The starting design is a 124-residue nanobody modelled against a Sel1 repeat-containing protein, with its CDR2 and CDR3 lying on a mostly helical surface. All structures and outcomes here come from computation rather than experiment.

Target: MNRTGRTLALGCLLLLHPLLANAGGNSLLIPAVGRCTLNTQPDNLPAALSACQQAAQGGDAQAQYELGQFYYDGKSTPRDLTQALNYFEQASLQGHAQAQYQLGLMFFRGEGVQANNIQAYIVLKMAAVNGSEDALDQADEVSGQMKKEDLEVATQVLGQIFRKYLLELQTAEGRTPFAPFPDSAKP

Starting nanobody: EVQLLESGGGEVQPGGSLRLSCAASGFTVGIPSMSWYRQAPGKQREWVSTILQDRIPMYAESVKGRFTISRDNAKNTLYLQMSSLRAEDTAVYYCAKLRRPHIVSRREEDYDYWGQGTLVTVKP

Predicted starting complex, target first:
């Protein structure tokens, strides 16, 4: 028999590796109360939206992503690319891969923001590292349209981000790439 | 109100060094990405260097290895340490604050505040 919670926690950590990607400070013991899901019946939408907004204000990256999609799709509300961009940015700064992917597309296409291929490329590469399967092909498309000088800038940024990320792993601090370092973080 | 004030320019011999300062007010210099640009006589303004919120520095290829961007949050000041200066480094140097935090851009339209500039002259 395994030892108490230490052995079970170790086994759960290995089996819950995808949850580690979602658990940047999350409690694994929180019940499903206050879940953010906007794919719901129209008469439940105001309550679901309120729950998502509260979660997003509290820093929940998945809620921020869901709100981003909500305003981007325009299916249950008029499309609002400014709000979509802002929510995707909030989730992206926490390393949320699908938010990074959508944000990259918005910068590439100039949706809610003037087109910026440097930013699109950087964010799409981060999305790929954080688990977005479609982001690498999309980043390749973006790079094919970039001026050489712009690609060199993007490559400089990525190289420095990855170097700092590797240094954080050596100190046993797990951070997703592109997530902001604290102000006191190493340069 | 946001203000950016450059200083530290002057005349220097080839191979010399200068340190430019950009004193900021109205915001905390450590929060937005900050950049240096320069404009030589008769040319368009060009990007020189950027420091991101997380202190990641970036450089134009023409200055890489010779210039160092940094900031001092306690003094709310951005710096550009320039060394091994060449005649082609002669320009008015500007600091600029990025409008949208956390992005990387070399487009001037993405910067909402600019300093007045400081002249650097490298003698022939």
């Amino acid at each position: 028999m395994n030892r108490t919670g230490r052995t079970l926690a170790l086994g759960c950590l290995l089996l819950l590796h995808p949850l580690l990607a979602n658990a940047g400070g999350n409690s694994l013991l929180i019940p499903a109360v206050g879940r953010c899901t906007l794919n719901t019946q129209p008469d439940n939408l105001p309550a679901a939206l309120s729950a998502c907004q509260q979660a997003a204000q509290g820093g929940d990256a998945q809620a921020q992503y869901e709100l981003g999609q909500f305003y981007y799709d325009g299916k249950s509300t008029p499309r609002d690319l400014t709000q979509a961009l802002n929510y995707f940015e909030q989730a992206s700064l926490q390393g949320h891969a699908q938010a990074q992917y959508q944000l990259g597309l918005m910068f590439f296409r100039g949706e809610g923001v003037q087109a910026n291929n440097i930013q699109a490329y950087i964010v799409l590469k981060m999305a790929a590292v954080n688990g977005s399967e479609d982001a690498l092909d999309q980043a390749d498309e973006v790079s094919g349209q970039m001026k050489k000088e712009d690609l060199e800038v993007a490559t400089q940024v990525l190289g420095q981000i990855f170097r700092k990320y590797l240094l954080e792993l050596q100190t046993a601090e797990g951070r997703t790439p592109f997530a902001p370092f604290p102000d006191s973080a190493k340069p | 109100e946001v203000q950016l004030l450059e200083s530290g320019g002057g005349e220097v011999q080839p191979g010399g060094s200068l340190r430019l300062s950009c004193a900021a007010s109205g915001f905390t210099v450590g929060i937005p990405s900050m950049s240096w640009y320069r404009q030589a006589p008769g040319k368009q303004r060009e990007w020189v260097s950027t420091i991101l919120q997380d202190r990641i520095p970036m450089y134009a290829e023409s200055v890489k290895g010779r210039f160092t961007i940094s900031r001092d949050n306690a003094k709310n000041t951005l710096y550009l340490q320039m060394s091994s200066l060449r005649a082609e480094d002669t320009a008015v140097y500007y600091c600029a604050k990025l409008r949208r935090p956390h992005i990387v851009s070399r487009r001037e339209e993405d910067y909402d505040y600019w300093g007045q500039g400081t002249l650097v002259t490298v003698k022939p």

Numbering is sequential along each chain and follows no antibody scheme. The nanobody's CDR2 and framework W47 rest along the target helix bearing V153, Q156, V157, Q160 and K164. In CDR3, I103 and V104 settle among target F107, I118, Q119 and I122, while R100 and R106 form salt bridges on either side. Each variant is compared with the reference, the best design so far.

V104S is predicted to bind far worse. The valine packs against target I118, I122 and V157 while its backbone hydrogen-bonds to N116 and Q119. With serine the nanobody cannot be placed reliably, probably because a small polar group cannot fill this hydrophobic patch.

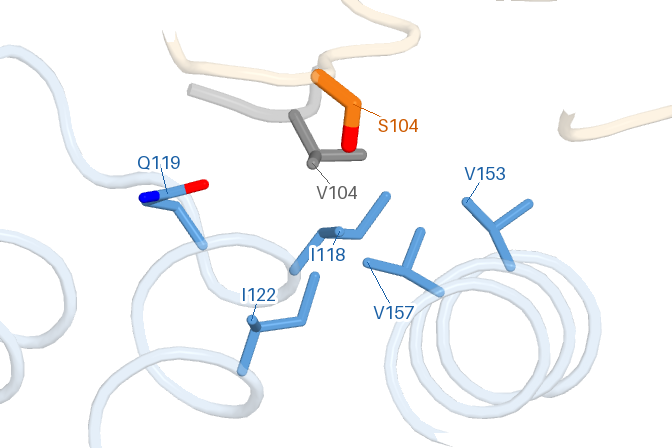
V104S laid onto the earlier pose, with the old side chain gray, the new one orange and target residues, including I118, I122 and V157, blue. Throughout, dashed lines are the polar contacts of just the one model drawn; the text goes by what most predictions agree on, which may be fewer bonds.

Consider H102E: it lowers the predicted affinity. The histidine rests on target L93, whereas the glutamate variant has no dependable pose. A negative charge may be unwelcome beside that leucine and the target's acidic E89.

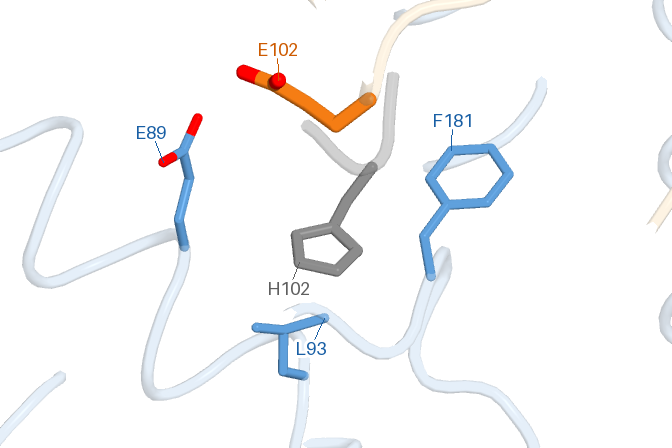
H102E with target E89, L93 and F181.

R100I is expected to be detrimental to binding. Arginine does two jobs here, lying against target L85 and pairing with E89. Isoleucine is hydrophobic but has neither the reach nor the charge, which may be why the pose becomes uncertain.

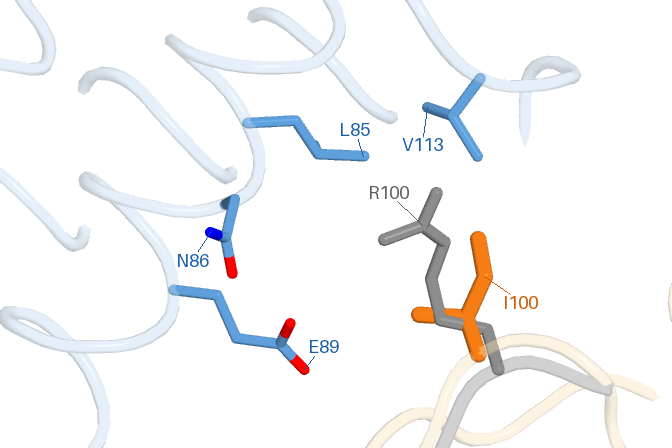
R100I with target L85, N86, E89 and V113.

Against the reference, R107S ranks higher for predicted binding and is carried forward. The arginine touches and hydrogen-bonds to Q114 in a target loop, while the serine makes no lasting contact in this model. The contacts alone do not explain the gain.

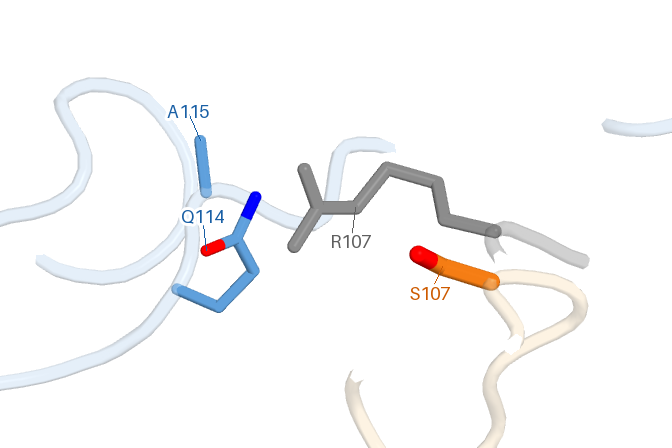
R107S with target Q114 and A115.

With H102Y, computed affinity decreases. In the reference, the histidine packs against target L93 and its backbone hydrogen-bonds to Q119. Tyrosine only grazes Q119 and the nanobody shifts, perhaps to accommodate the larger ring. Binder M58 picks up a contact with target V153, apparently too little to compensate.

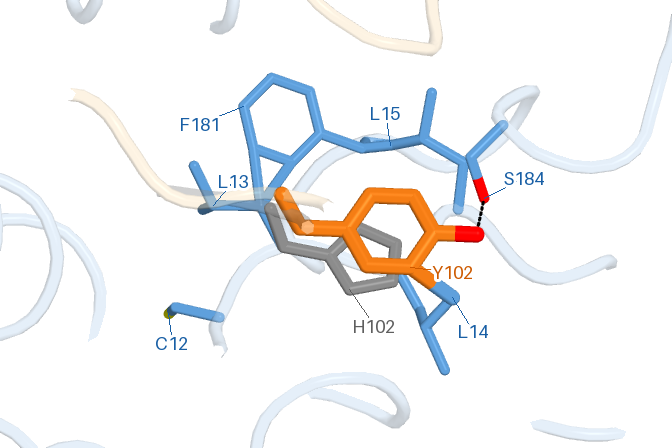
H102Y, with the old binder laid onto the new pose, and target C12 to L15, F181 and S184.

S105V is judged far worse for predicted binding. The serine only brushes target N116, yet valine leaves the complex without a reliable pose. So light a contact does not account for the loss, and the cause may lie in the shape of CDR3.

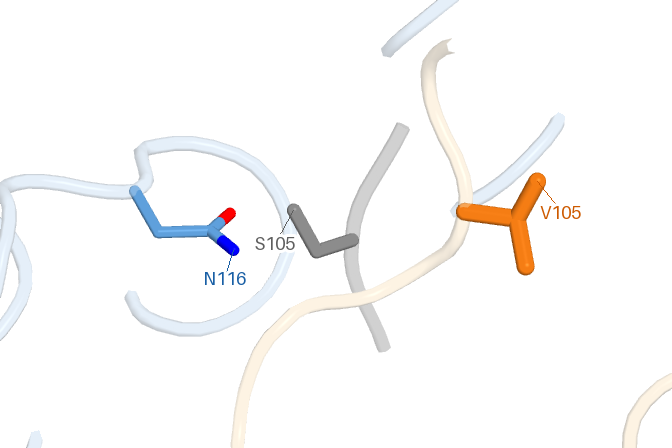
S105V with target N116.

For S105N, the prediction is also far worse. Asparagine keeps the position beside target N116 polar, but the placement is again uncertain. Both replacements are larger than serine, suggesting that this part of the loop has little room.

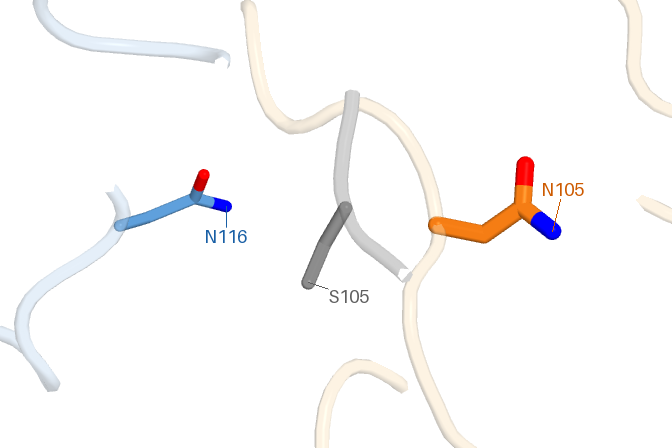
S105N with target N116.

Take P57T: predicted affinity is raised, and this becomes the reference. Both residues hydrogen-bond to target Q160 through the backbone, but the neighbours gain packing, binder I56 against target V157 and binder M58 against target V153. Removing the proline ring plausibly lets CDR2 settle more closely along the helix.

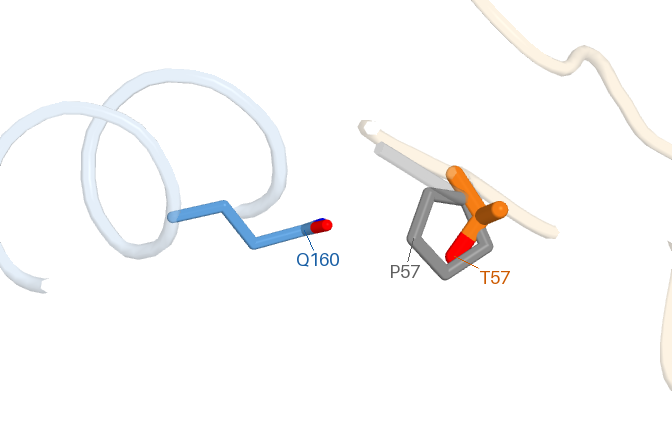
P57T with target Q160.

I103L is expected to be neutral for binding, so isoleucine stays. Leucine meets the same target residues, F107 and Q119. This spot appears to accept a hydrophobic side chain of that size with either branching pattern.

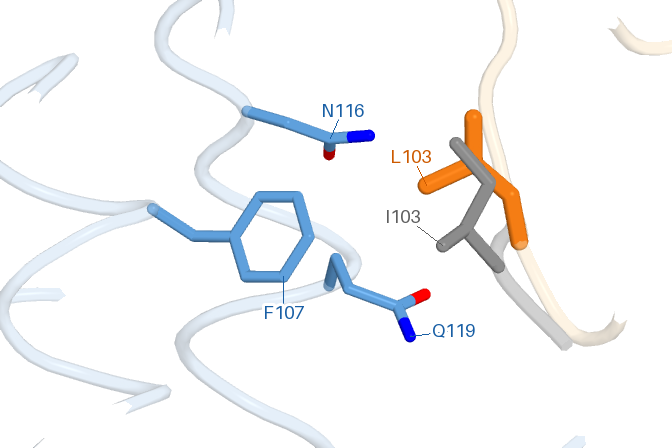
I103L with target F107, N116 and Q119.

Set against the reference, R106Y ranks lower for modelled binding. Tyrosine preserves the packing against target I118 but gives up the salt bridge to D150, and binder M58 loses touch with target Q156. The arginine's charge probably contributes something that bulk cannot replace.

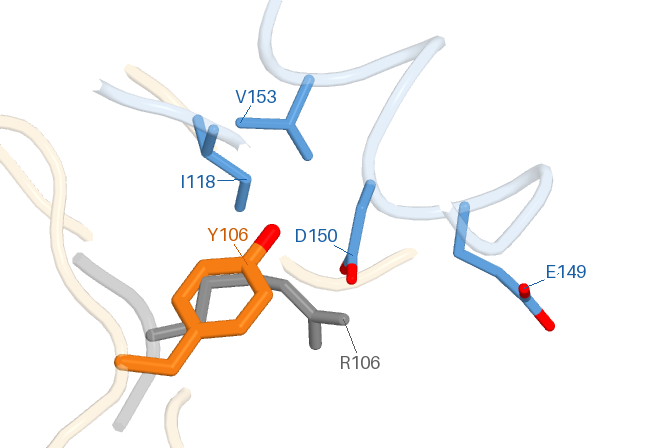
R106Y with target I118, E149, D150 and V153.

As a result of H102S, predicted affinity falls. Serine touches target F181, in place of the histidine's packing against L93 and backbone hydrogen bond to Q119. That seems a poor exchange, and it shows how changing a side chain can disturb a backbone contact.

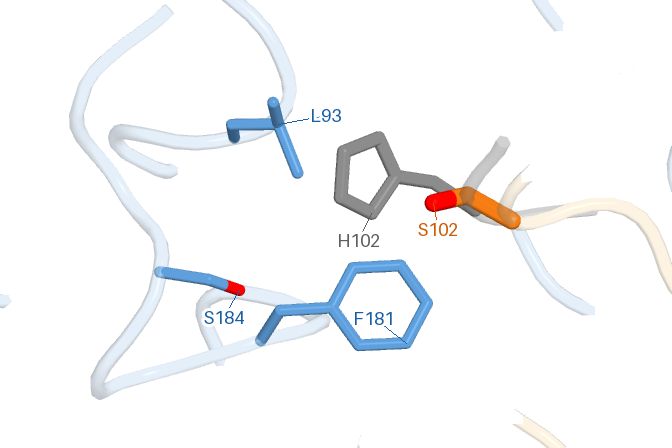
H102S with target L93, F181 and S184.

D110G is judged a weaker binder in the computation. The aspartate only skims target Q114 and N116, and glycine makes no persistent contact. Little is lost directly, so the aspartate may instead help hold CDR3 in shape.

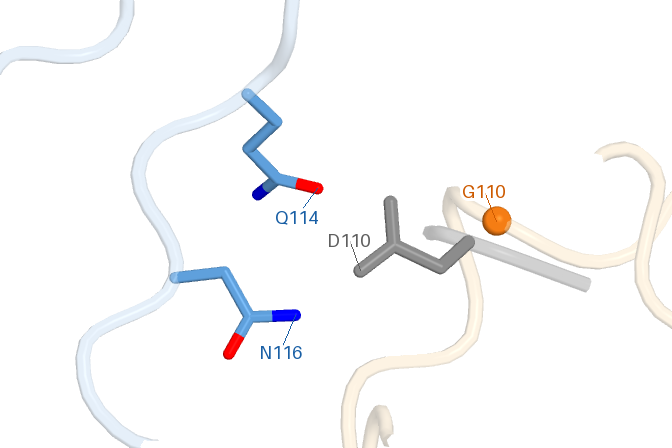
D110G with target Q114 and N116.

For H102N, the prediction is no real difference, and histidine stays. Asparagine makes only glancing contact with target Q119 and D183, and binder R100 loses a hydrogen bond to target N86. The contacts do not explain this tolerance, but it argues that the histidine's packing against target L93 is dispensable.

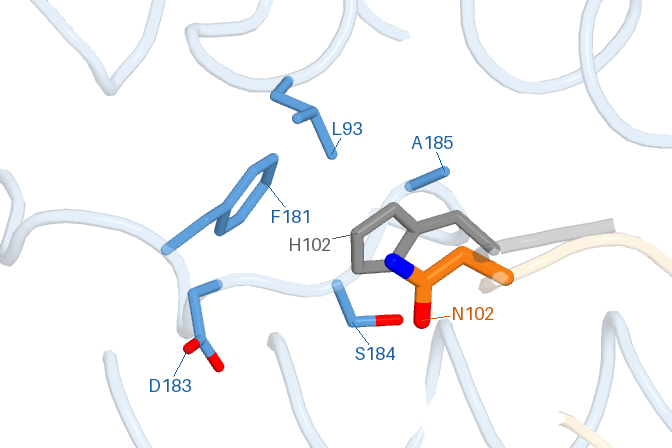
H102N with target L93, F181 and D183 to A185.

Consider D110Q, which lowers the modelled affinity. Glutamine turns a faint contact with target Q114 into a hydrogen bond, but binder R100 comes away from target L85. Together with the glycine result, this suggests that the aspartate supports the loop in a way a new hydrogen bond cannot make up for.

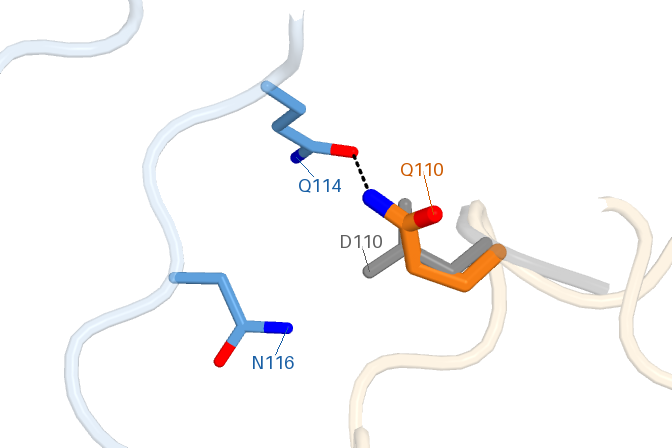
D110Q with target Q114 and N116.

M58A is predicted to benefit binding and joins the reference. Methionine spans target V153, Q156 and V157, whereas alanine reaches only Q156, and binder V104 also loses its contact with target I122. The thinner packing does not explain the gain, though a small side chain may let CDR2 sit with less strain.

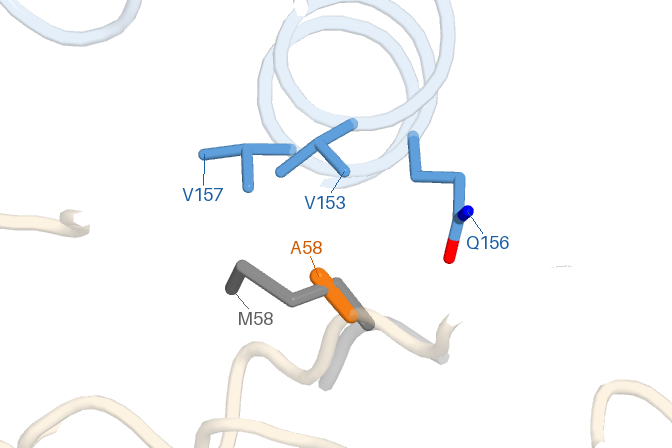
M58A with target V153, Q156 and V157.

Compared with this reference, I56D ranks about equally for predicted binding and is not kept. Aspartate retains the contact with target Q160 and trades packing against V157 for a salt bridge to K164. The two effects may roughly cancel.

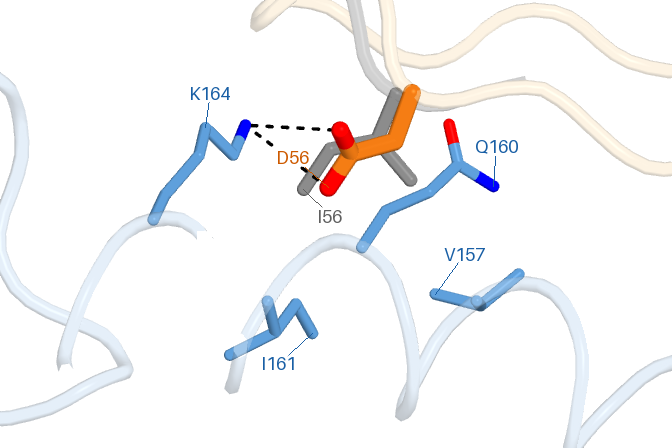
I56D with target V157, Q160, I161 and K164.

With Y59Q, computed affinity holds, and tyrosine stays. Either residue hydrogen-bonds to target Q156 through its backbone, which probably explains why the swap matters so little.

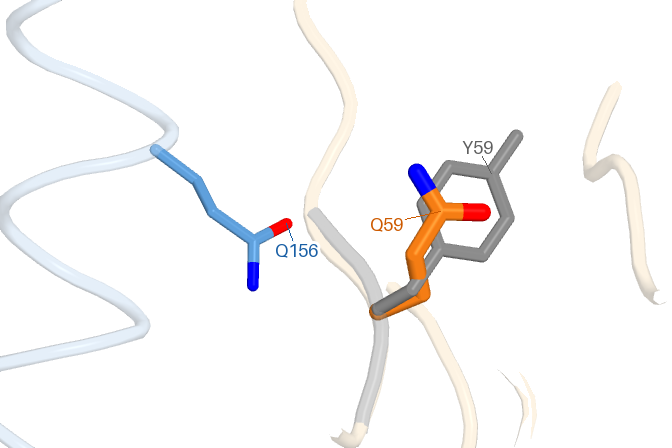
Y59Q with target Q156.

The best design overall combines P57T, M58A and R107S, and is predicted to bind far better than the start. Its interface is modelled with confidence, and in it both S107 and E109 of the binder hydrogen-bond to target Q114.

Final nanobody: EVQLLESGGGEVQPGGSLRLSCAASGFTVGIPSMSWYRQAPGKQREWVSTILQDRITAYAESVKGRFTISRDNAKNTLYLQMSSLRAEDTAVYYCAKLRRPHIVSRSEEDYDYWGQGTLVTVKP

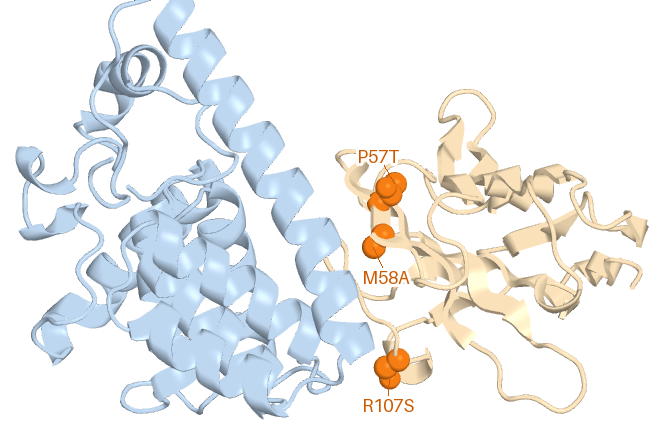
The whole final complex, with the target pale blue, the binder pale orange and the side chains from P57T, M58A and R107S as orange spheres.

Against this target, the predictions favor a CDR3 with a hydrophobic centre between positive charges. That means valine at binder position 104 against target I118, isoleucine or leucine at 103 against target F107, and arginines at 100 and 106 to meet target E89 and D150. Around these, they favor serine at binder positions 105 and 107, aspartate at 110, and histidine or asparagine at 102.

In CDR2, the predictions favor backbone hydrogen bonds to target Q156 and Q160, with threonine over proline at binder position 57 and alanine over methionine at 58. Position 56 accepts isoleucine or aspartate, and 59 tyrosine or glutamine. The binder changes they most disfavor are a small polar residue at 104 and a larger side chain at 105, followed by losing either flanking arginine, replacing D110, or putting glutamate, tyrosine or serine at 102.